A binder for this site had to solve a mixed chemical problem. The surface was largely helical, with acidic and basic side chains set close to nonpolar ones, so covering the greasy parts risked burying a charge or crowding a helix. The target was a sequence identified as phosphoglycerate kinase, possibly a single domain of it, and the binder was a 114-residue nanobody.

Target: MGLDMYAYRLKAAEGYSLPNTDVKFDLHEHDQFHYWRKHHDLHGWMRKVYECKGGTGPDFNCNSVRLEEEDLDALQVAILERQLPQTQGFFFGSNEPDDESDSDDLKFIQAARDAIREGYAVYYDSWW

Starting nanobody: QVQLQESGGGLVQAGGSLRLSCAASGSLSSNVVVGWYRQAPGKQREFVAISYNDFHYYAGSVKGRFTISRDNAKNTVYLQMNSLEPEDTAVYYCNVIRRSQTYWGQGTQVTVSA

Co-folded model of the target and the binder:
Amino acid sequence: MGLDMYAYRLKAAEGYSLPNTDVKFDLHEHDQFHYWRKHHDLHGWMRKVYECKGGTGPDFNCNSVRLEEEDLDALQVAILERQLPQTQGFFFGSNEPDDESDSDDLKFIQAARDAIREGYAVYYDSWW
Amino acid sequence: QVQLQESGGGLVQAGGSLRLSCAASGSLSSNVVVGWYRQAPGKQREFVAISYNDFHYYAGSVKGRFTISRDNAKNTVYLQMNSLEPEDTAVYYCNVIRRSQTYWGQGTQVTVSA
Repeated sequence: MGLDMYAYRLKAAEGYSLPNTDVKFDLHEHDQFHYWRKHHDLHGWMRKVYECKGGTGPDFNCNSVRLEEEDLDALQVAILERQLPQTQGFFFGSNEPDDESDSDDLKFIQAARDAIREGYAVYYDSWW
Repeated sequence: QVQLQESGGGLVQAGGSLRLSCAASGSLSSNVVVGWYRQAPGKQREFVAISYNDFHYYAGSVKGRFTISRDNAKNTVYLQMNSLEPEDTAVYYCNVIRRSQTYWGQGTQVTVSA
């Protein structure tokens, strides 16, 4: 059991618009271009974006959210300024930030920007 | 292609308040990333606050004392600074990020006297 996190890219058919949250089709059949495991602070950030875009899934599990360039700009600042929400609760420890985690997230951001500029919609989704 | 102009800086006594404004030349929608940074003499520019949709992030040193807000109809970003301390003395810059490009204002001086 654990948090698996995915980024997908896809193009809508001509004349078809893609929703901002909770797509009804299987994202796993599309191009997965990034994966994280147990990046709880990022997951918390994605949940806030999901809610801001009208998402209502109570647990933010298997709930997708579309990311636009402005979302990626905000994420980059949050990573560089150490502003991702801390996943606090009754944890018996915390993840330490490190350069490899930041580097991986920045690679995701660049890949997502490239996809958007090539006409793809980008979605985050997760399983836990 | 975004021009920014800060205003509202000045001299204030410790414990006082100031409200900074930043007028943008382009349209600001709620999902455009806007922020405030500051630079004290001899130091590197440091993060103060950022606004993006309903997200408001603050540096630890200002959290609870400073509030970022925006009026998108006026293309203006604000920084309300309360309980000012001498350590808050700096030039304050607003910024906007658009398409991965960061645009900065000219800055406004805030001086907090003991």

All structures and binding effects described here came from computation, and however plausible, none was measured. Residues are numbered sequentially along each chain, without an antibody numbering scheme.

In the starting design, which served as the first lead, CDR2 lay across target W45, K48, V49, C52, D71, A74 and V77. CDR1 met target E70, D73 and A74, CDR3 reached D73, R113 and R117, and the binder's framework residue F47 rested against target E81 and Q83.

## Variant 1: positions 33, 52 and 99

With V33→M, Y52→W and R99→L, the nanobody was predicted to bind far more weakly than the starting design. Binder V33 had packed against target D73 and A74, while Y52 had touched A74 and hydrogen-bonded to D71. R99 had only grazed the target.

The variant could not be placed reliably, so its new contacts were unknown. Methionine and tryptophan both added bulk, and tryptophan lacked the tyrosine hydroxyl, but no single change could be blamed.

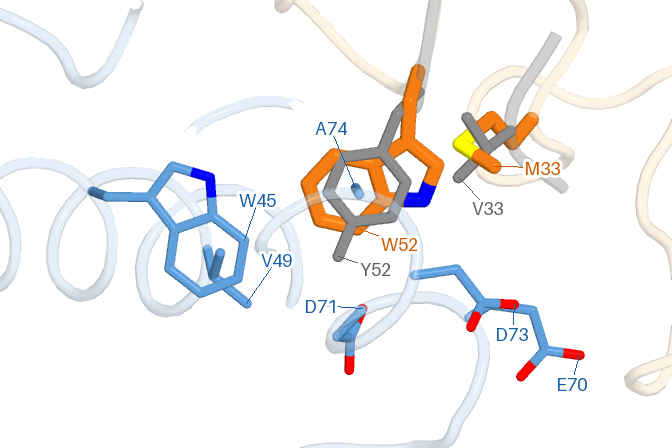
Y52→W and V33→M near target W45, V49, E70, D71, D73 and A74, with old side chains in gray, new ones in orange and target residues in blue. These views use one predicted model apiece and draw its polar contacts as dashes; the discussion ignores those that don't recur across predictions.

## Variant 2: positions 53, 57 and 99

Predicted affinity was essentially unchanged by N53→F, Y57→R and R99→L, and the starting design remained the current lead. Binder F53 lay against target C52, as the asparagine had. R57 gave up the tyrosine's hydrogen bond to target W45 and bonded to the backbone of Q83 and L84, while L99 stayed at the fringe.

Binder S100 also gained a hydrogen bond to target D73, and F55 lost touch with V49. Gains and losses may have cancelled.

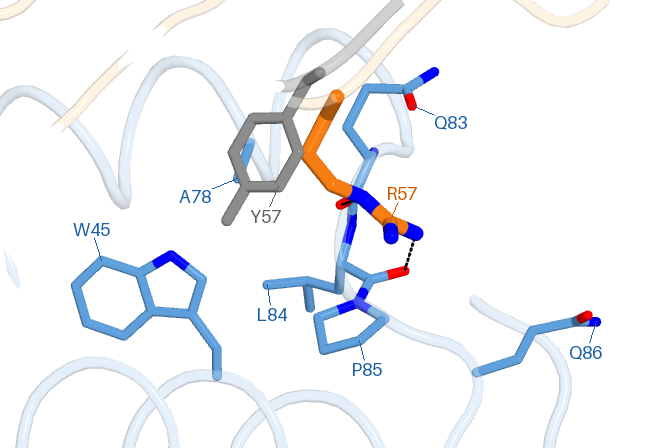
Y57→R beside target W45, A78, Q83 and L84.

## Variant 3: positions 31, 52 and 100

The combination of N31→G, Y52→I and S100→D underperformed the current lead in silico by a wide margin. No dependable binding arrangement emerged, leaving only the old contacts to reason from.

Glycine removed the side chain that had met target E70, and isoleucine could not reproduce the hydrogen bond from binder Y52 to target D71. Aspartate might have suited target R113 and R117, the partners of S100, but it also brought a negative charge toward D73. Any of these could have contributed.

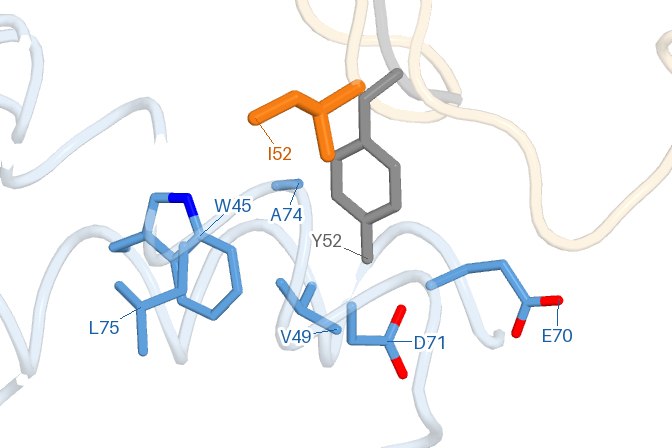
Y52→I, with the variant overlaid on the earlier design's pose, near target W45, V49, D71 and A74.

## Variant 4: position 100

S100→G alone increased predicted affinity, and this variant became the current lead. The serine in CDR3 had hydrogen-bonded to target R113 and R117. Glycine lost those bonds and made a backbone hydrogen bond to target D73.

Having no side chain, glycine can approach a surface closely and adopt backbone angles that other residues find costly. That freedom probably let the loop settle against the helix carrying D73.

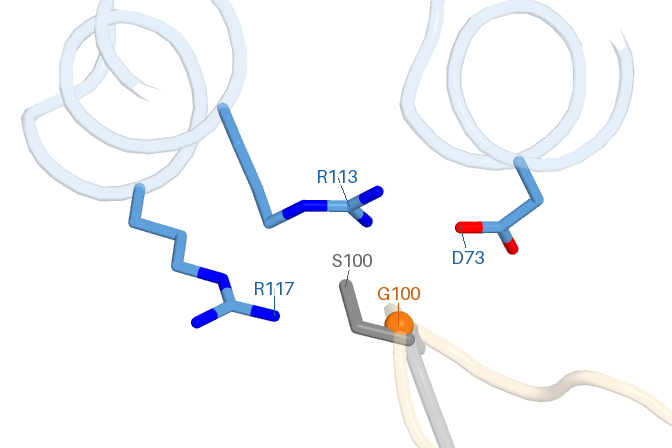
S100→G near target D73, R113 and R117.

## Variant 5: positions 33, 53 and 57

Adding V33→T, N53→Y and Y57→L gave a variant that outperformed the current lead in silico, so all three were carried forward. Binder T33 only brushed the surface where valine had packed. Y53 extended beyond target C52 to K53, whose long methylene chain offers a good surface for an aromatic ring. L57 replaced a hydrogen bond to target W45 with nonpolar contact.

Binder Y52 now touched W45 too, and the backbone of R99 bonded to target D73. Fuller packing by CDR2 was a reasonable explanation, although the credit belonged to the set as a whole.

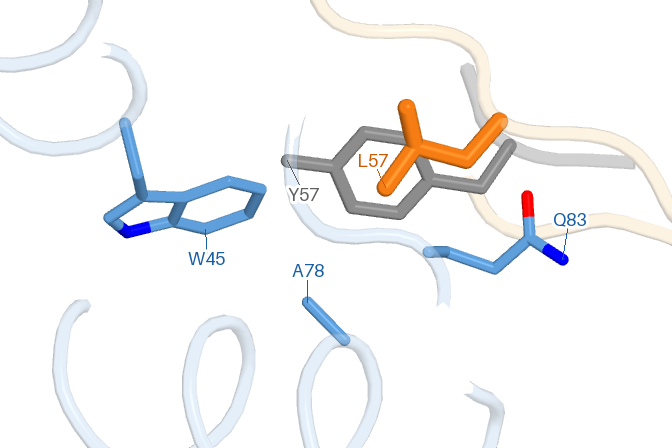
Y57→L beside target W45, A78 and Q83.

## Variant 6: position 100

Predicted affinity fell steeply with G100→P. The glycine's backbone bond to target D73 disappeared, and proline found no stable contact in its place. Binder I97 also left D73 and N31 left E70, while new packing appeared around target A74 and V77.

Proline has no backbone NH to donate, and its ring restricts the chain's conformation. Either property could have disturbed CDR3 and shifted the binder on the surface.

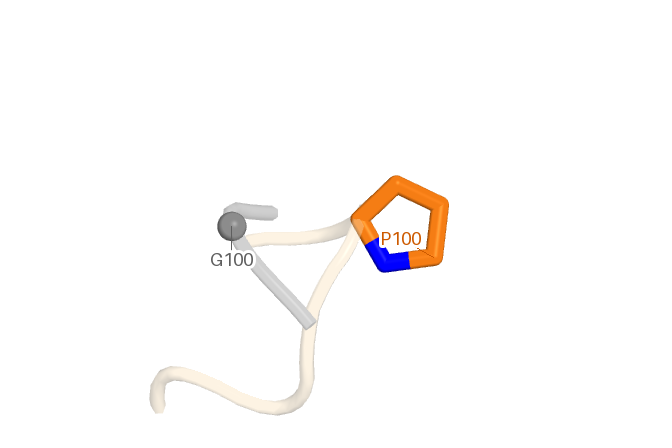
G100→P, with the old binder overlaid on the new pose and no target residue near enough to draw.

## Variant 7: positions 33, 57 and 97

A variant carrying T33→V, L57→D and I97→L was predicted to bind more weakly than the current lead. Binder V33 recovered its packing against target D73 and A74, and L97 touched D73 as isoleucine had. D57 still reached target Q83 but no longer W45, and binder Y52 lost W45 as well.

A short, charged carboxylate is a poor cover for an indole ring, which made position 57 the likeliest cause, though it was not tested alone.

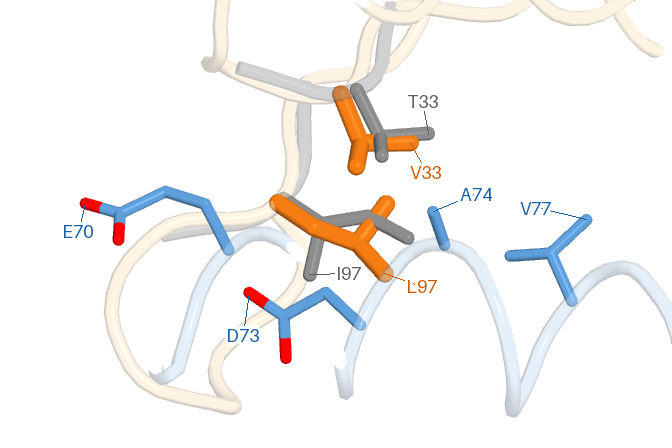
T33→V and I97→L near target E70, D73, A74 and V77.

## Variant 8: positions 52, 55 and 57

Together, Y52→N, F55→R and L57→I caused a large decrease in predicted affinity. Binder N52 retained only target A74, losing W45 and the hydrogen bond to D71. R55 kept W45 but left K48 and V49, bonding to the backbone of target F91. I57 moved from W45 and Q83 to F90 and F91.

Binder Y53 picked up a hydrogen bond to D71, evidently without making up the loss. The new partners suggested that CDR2 had been displaced from its original patch.

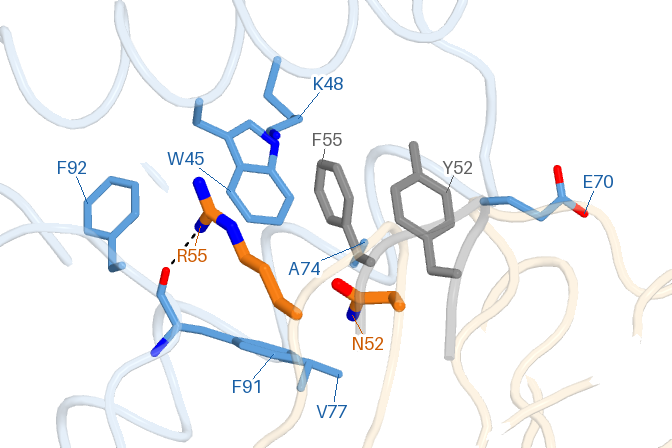
Y52→N and F55→R among target W45, K48, A74, F91 and F92.

## Variant 9: position 52

The single change Y52→H underperformed the current lead in silico. Histidine preserved the hydrogen bond to target D71 and the contact with A74, and it added E70. However, it did not reach target W45, and binder L57 lost that residue too.

The hydrogen bond alone therefore seemed insufficient. Tyrosine's larger ring probably mattered because it could serve the acidic D71 and the nonpolar W45 at once.

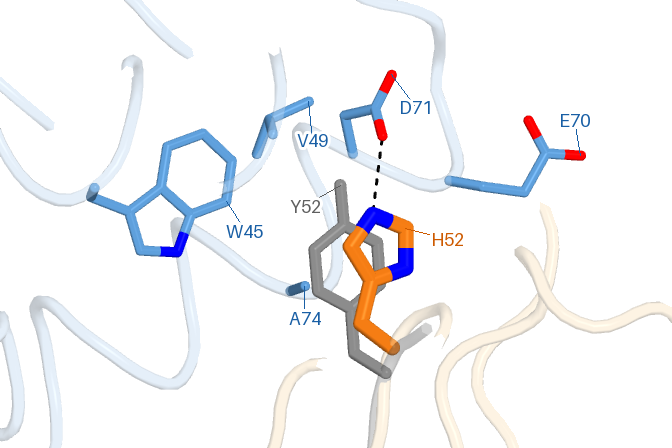
Y52→H near target W45, V49, E70, D71 and A74.

## Variant 10: position 100

With G100→W, the nanobody was predicted to bind much more weakly. Tryptophan packed against target E69, D73, R113 and R117, but the backbone bond from position 100 to D73 was gone. So were the backbone bonds from binder R99 to target D73 and R117, and the contact between L57 and W45.

The bulky ring apparently held the loop away from its partners. Wider side-chain contact with charged residues was a poor exchange for a well-seated backbone.

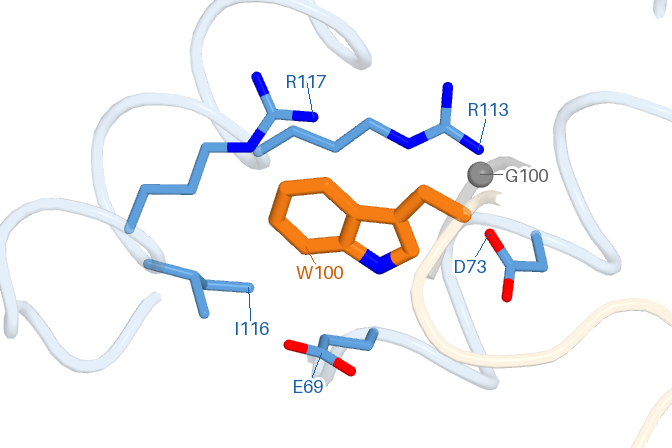
G100→W among target E69, D73, R113 and R117.

## Variant 11: position 97

I97→L left predicted affinity about where it was, and the current lead kept its isoleucine. Both isomers packed against target D73, suggesting that the position of the branch mattered little here. The result also implied that the decrease in variant 7 came mainly from T33→V, L57→D or both.

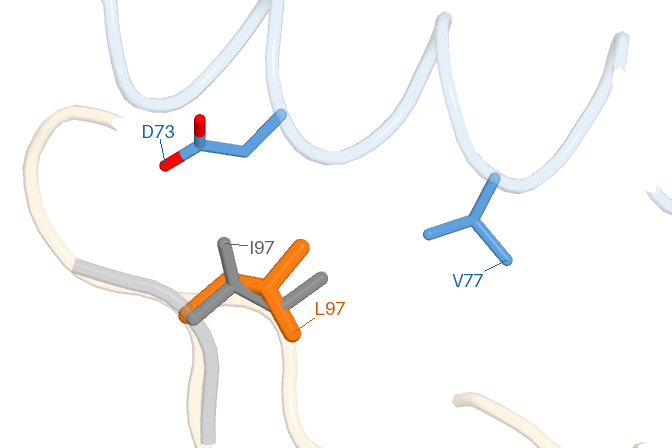
I97→L beside target D73 and V77.

## Variant 12: position 55

The F55→I variant was predicted to bind more tightly and took over as the current lead. Binder F55 had packed against target W45, K48 and V49. Isoleucine kept the first two and exchanged V49 for C52.

This patch evidently did not require an aromatic ring. A compact, branched side chain may have fitted the helix surface better, although the contacts alone did not establish why.

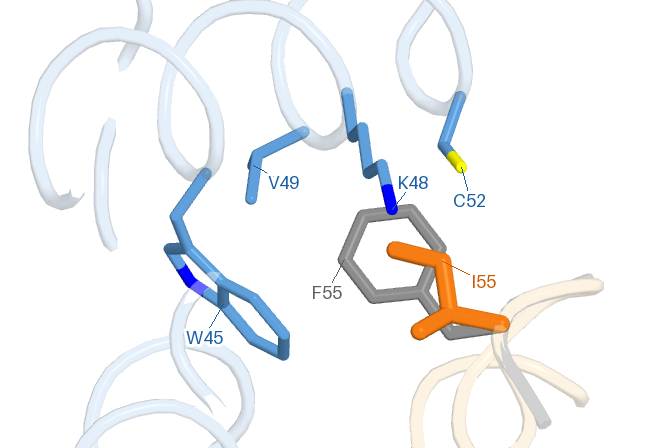
F55→I against target W45, K48, V49 and C52.

## Variant 13: positions 53, 57 and 100

Predicted affinity dropped sharply when Y53→W, L57→K and G100→Y were combined. Binder W53 kept target C52 but lost K53. K57 left W45 and A78 and placed its positive charge near target K48. Y100 packed against E69 and R113, giving up glycine's backbone bond to D73.

Binder I55 also lost W45, and R99 lost its backbone bonds, while framework Y37 gained a hydrogen bond to target E81. Repulsion, reduced packing and crowding of CDR3 were all possible causes.

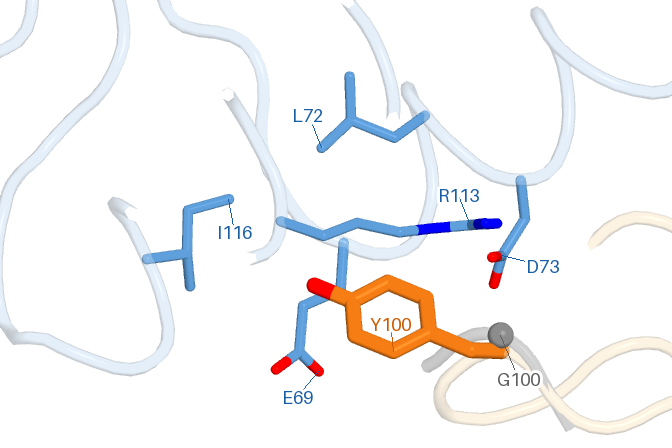
G100→Y near target E69, D73, R113 and I116.

## Variant 14: position 100

G100→R underperformed the current lead in silico. Arginine formed a salt bridge with target E69, but it also sat close to the positive R113 and R117. The backbone bond from position 100 to D73 was lost, along with those from binder R99 to R117 and from Y58 to Q83.

Repulsion probably offset the salt bridge. As with proline and tryptophan, replacing glycine had also cost the loop its backbone bond at this position.

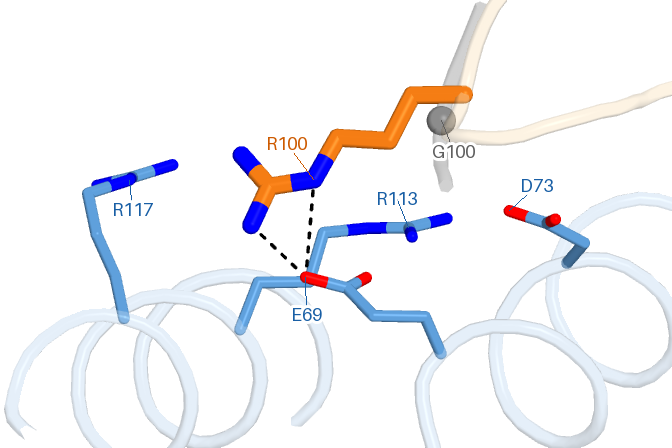
G100→R among target E69, D73, R113 and R117.

## Variant 15: position 53

Y53→T decreased predicted affinity, leaving the current lead in place. Tyrosine had covered target C52 and K53, whereas threonine scarcely reached C52. Binder Y58 also lost its backbone bond to target Q83.

Threonine was probably too short to span this end of the helix. The comparison supported a contribution from Y53 to the gain in variant 5.

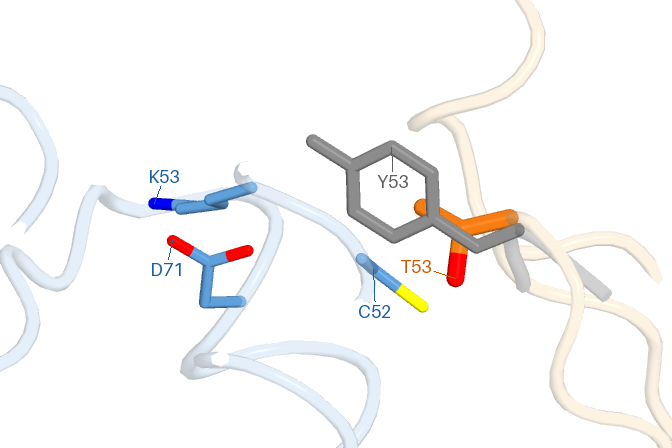
Y53→T near target C52, K53 and D71.

## What the predictions favored

The best design overall was variant 12, carrying V33→T, N53→Y, F55→I, Y57→L and S100→G. It was predicted to bind far more tightly than the starting nanobody, with a confidently modelled interface.

Final nanobody: QVQLQESGGGLVQAGGSLRLSCAASGSLSSNVTVGWYRQAPGKQREFVAISYYDIHLYAGSVKGRFTISRDNAKNTVYLQMNSLEPEDTAVYYCNVIRRGQTYWGQGTQVTVSA

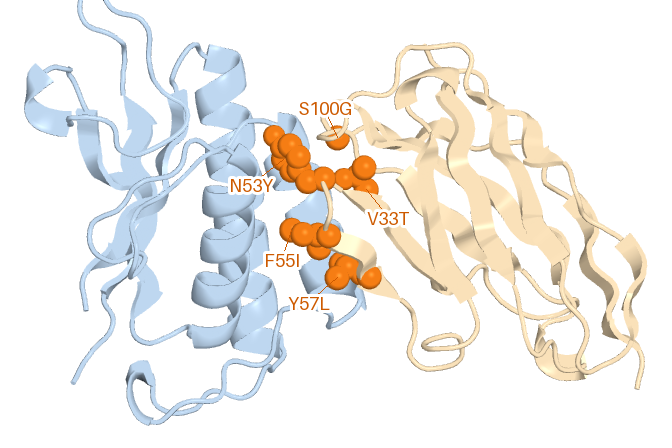
The whole final complex, with the target in pale blue, the binder in pale orange and side chains that differ from the start as orange spheres.

The predictions favored a CDR2 that enclosed target W45. Binder position 52 did best as tyrosine, packing there while hydrogen-bonding to target D71, and position 53 as a tyrosine spanning C52 and K53. Aliphatic side chains suited positions 55 and 57, although leucine at 57 was never tested alone. Binder N31, F47 and I50 supplied the surrounding contacts, and position 97 accepted isoleucine or leucine.

In CDR3, the predictions favored glycine at 100, with the backbone of binder residues 99 and 100 bonded to target D73. They disfavored proline or large side chains at 100, a smaller residue at 52, threonine at 53 and, more tentatively, charges at 55 or 57 that gave up nonpolar packing around W45 and K48.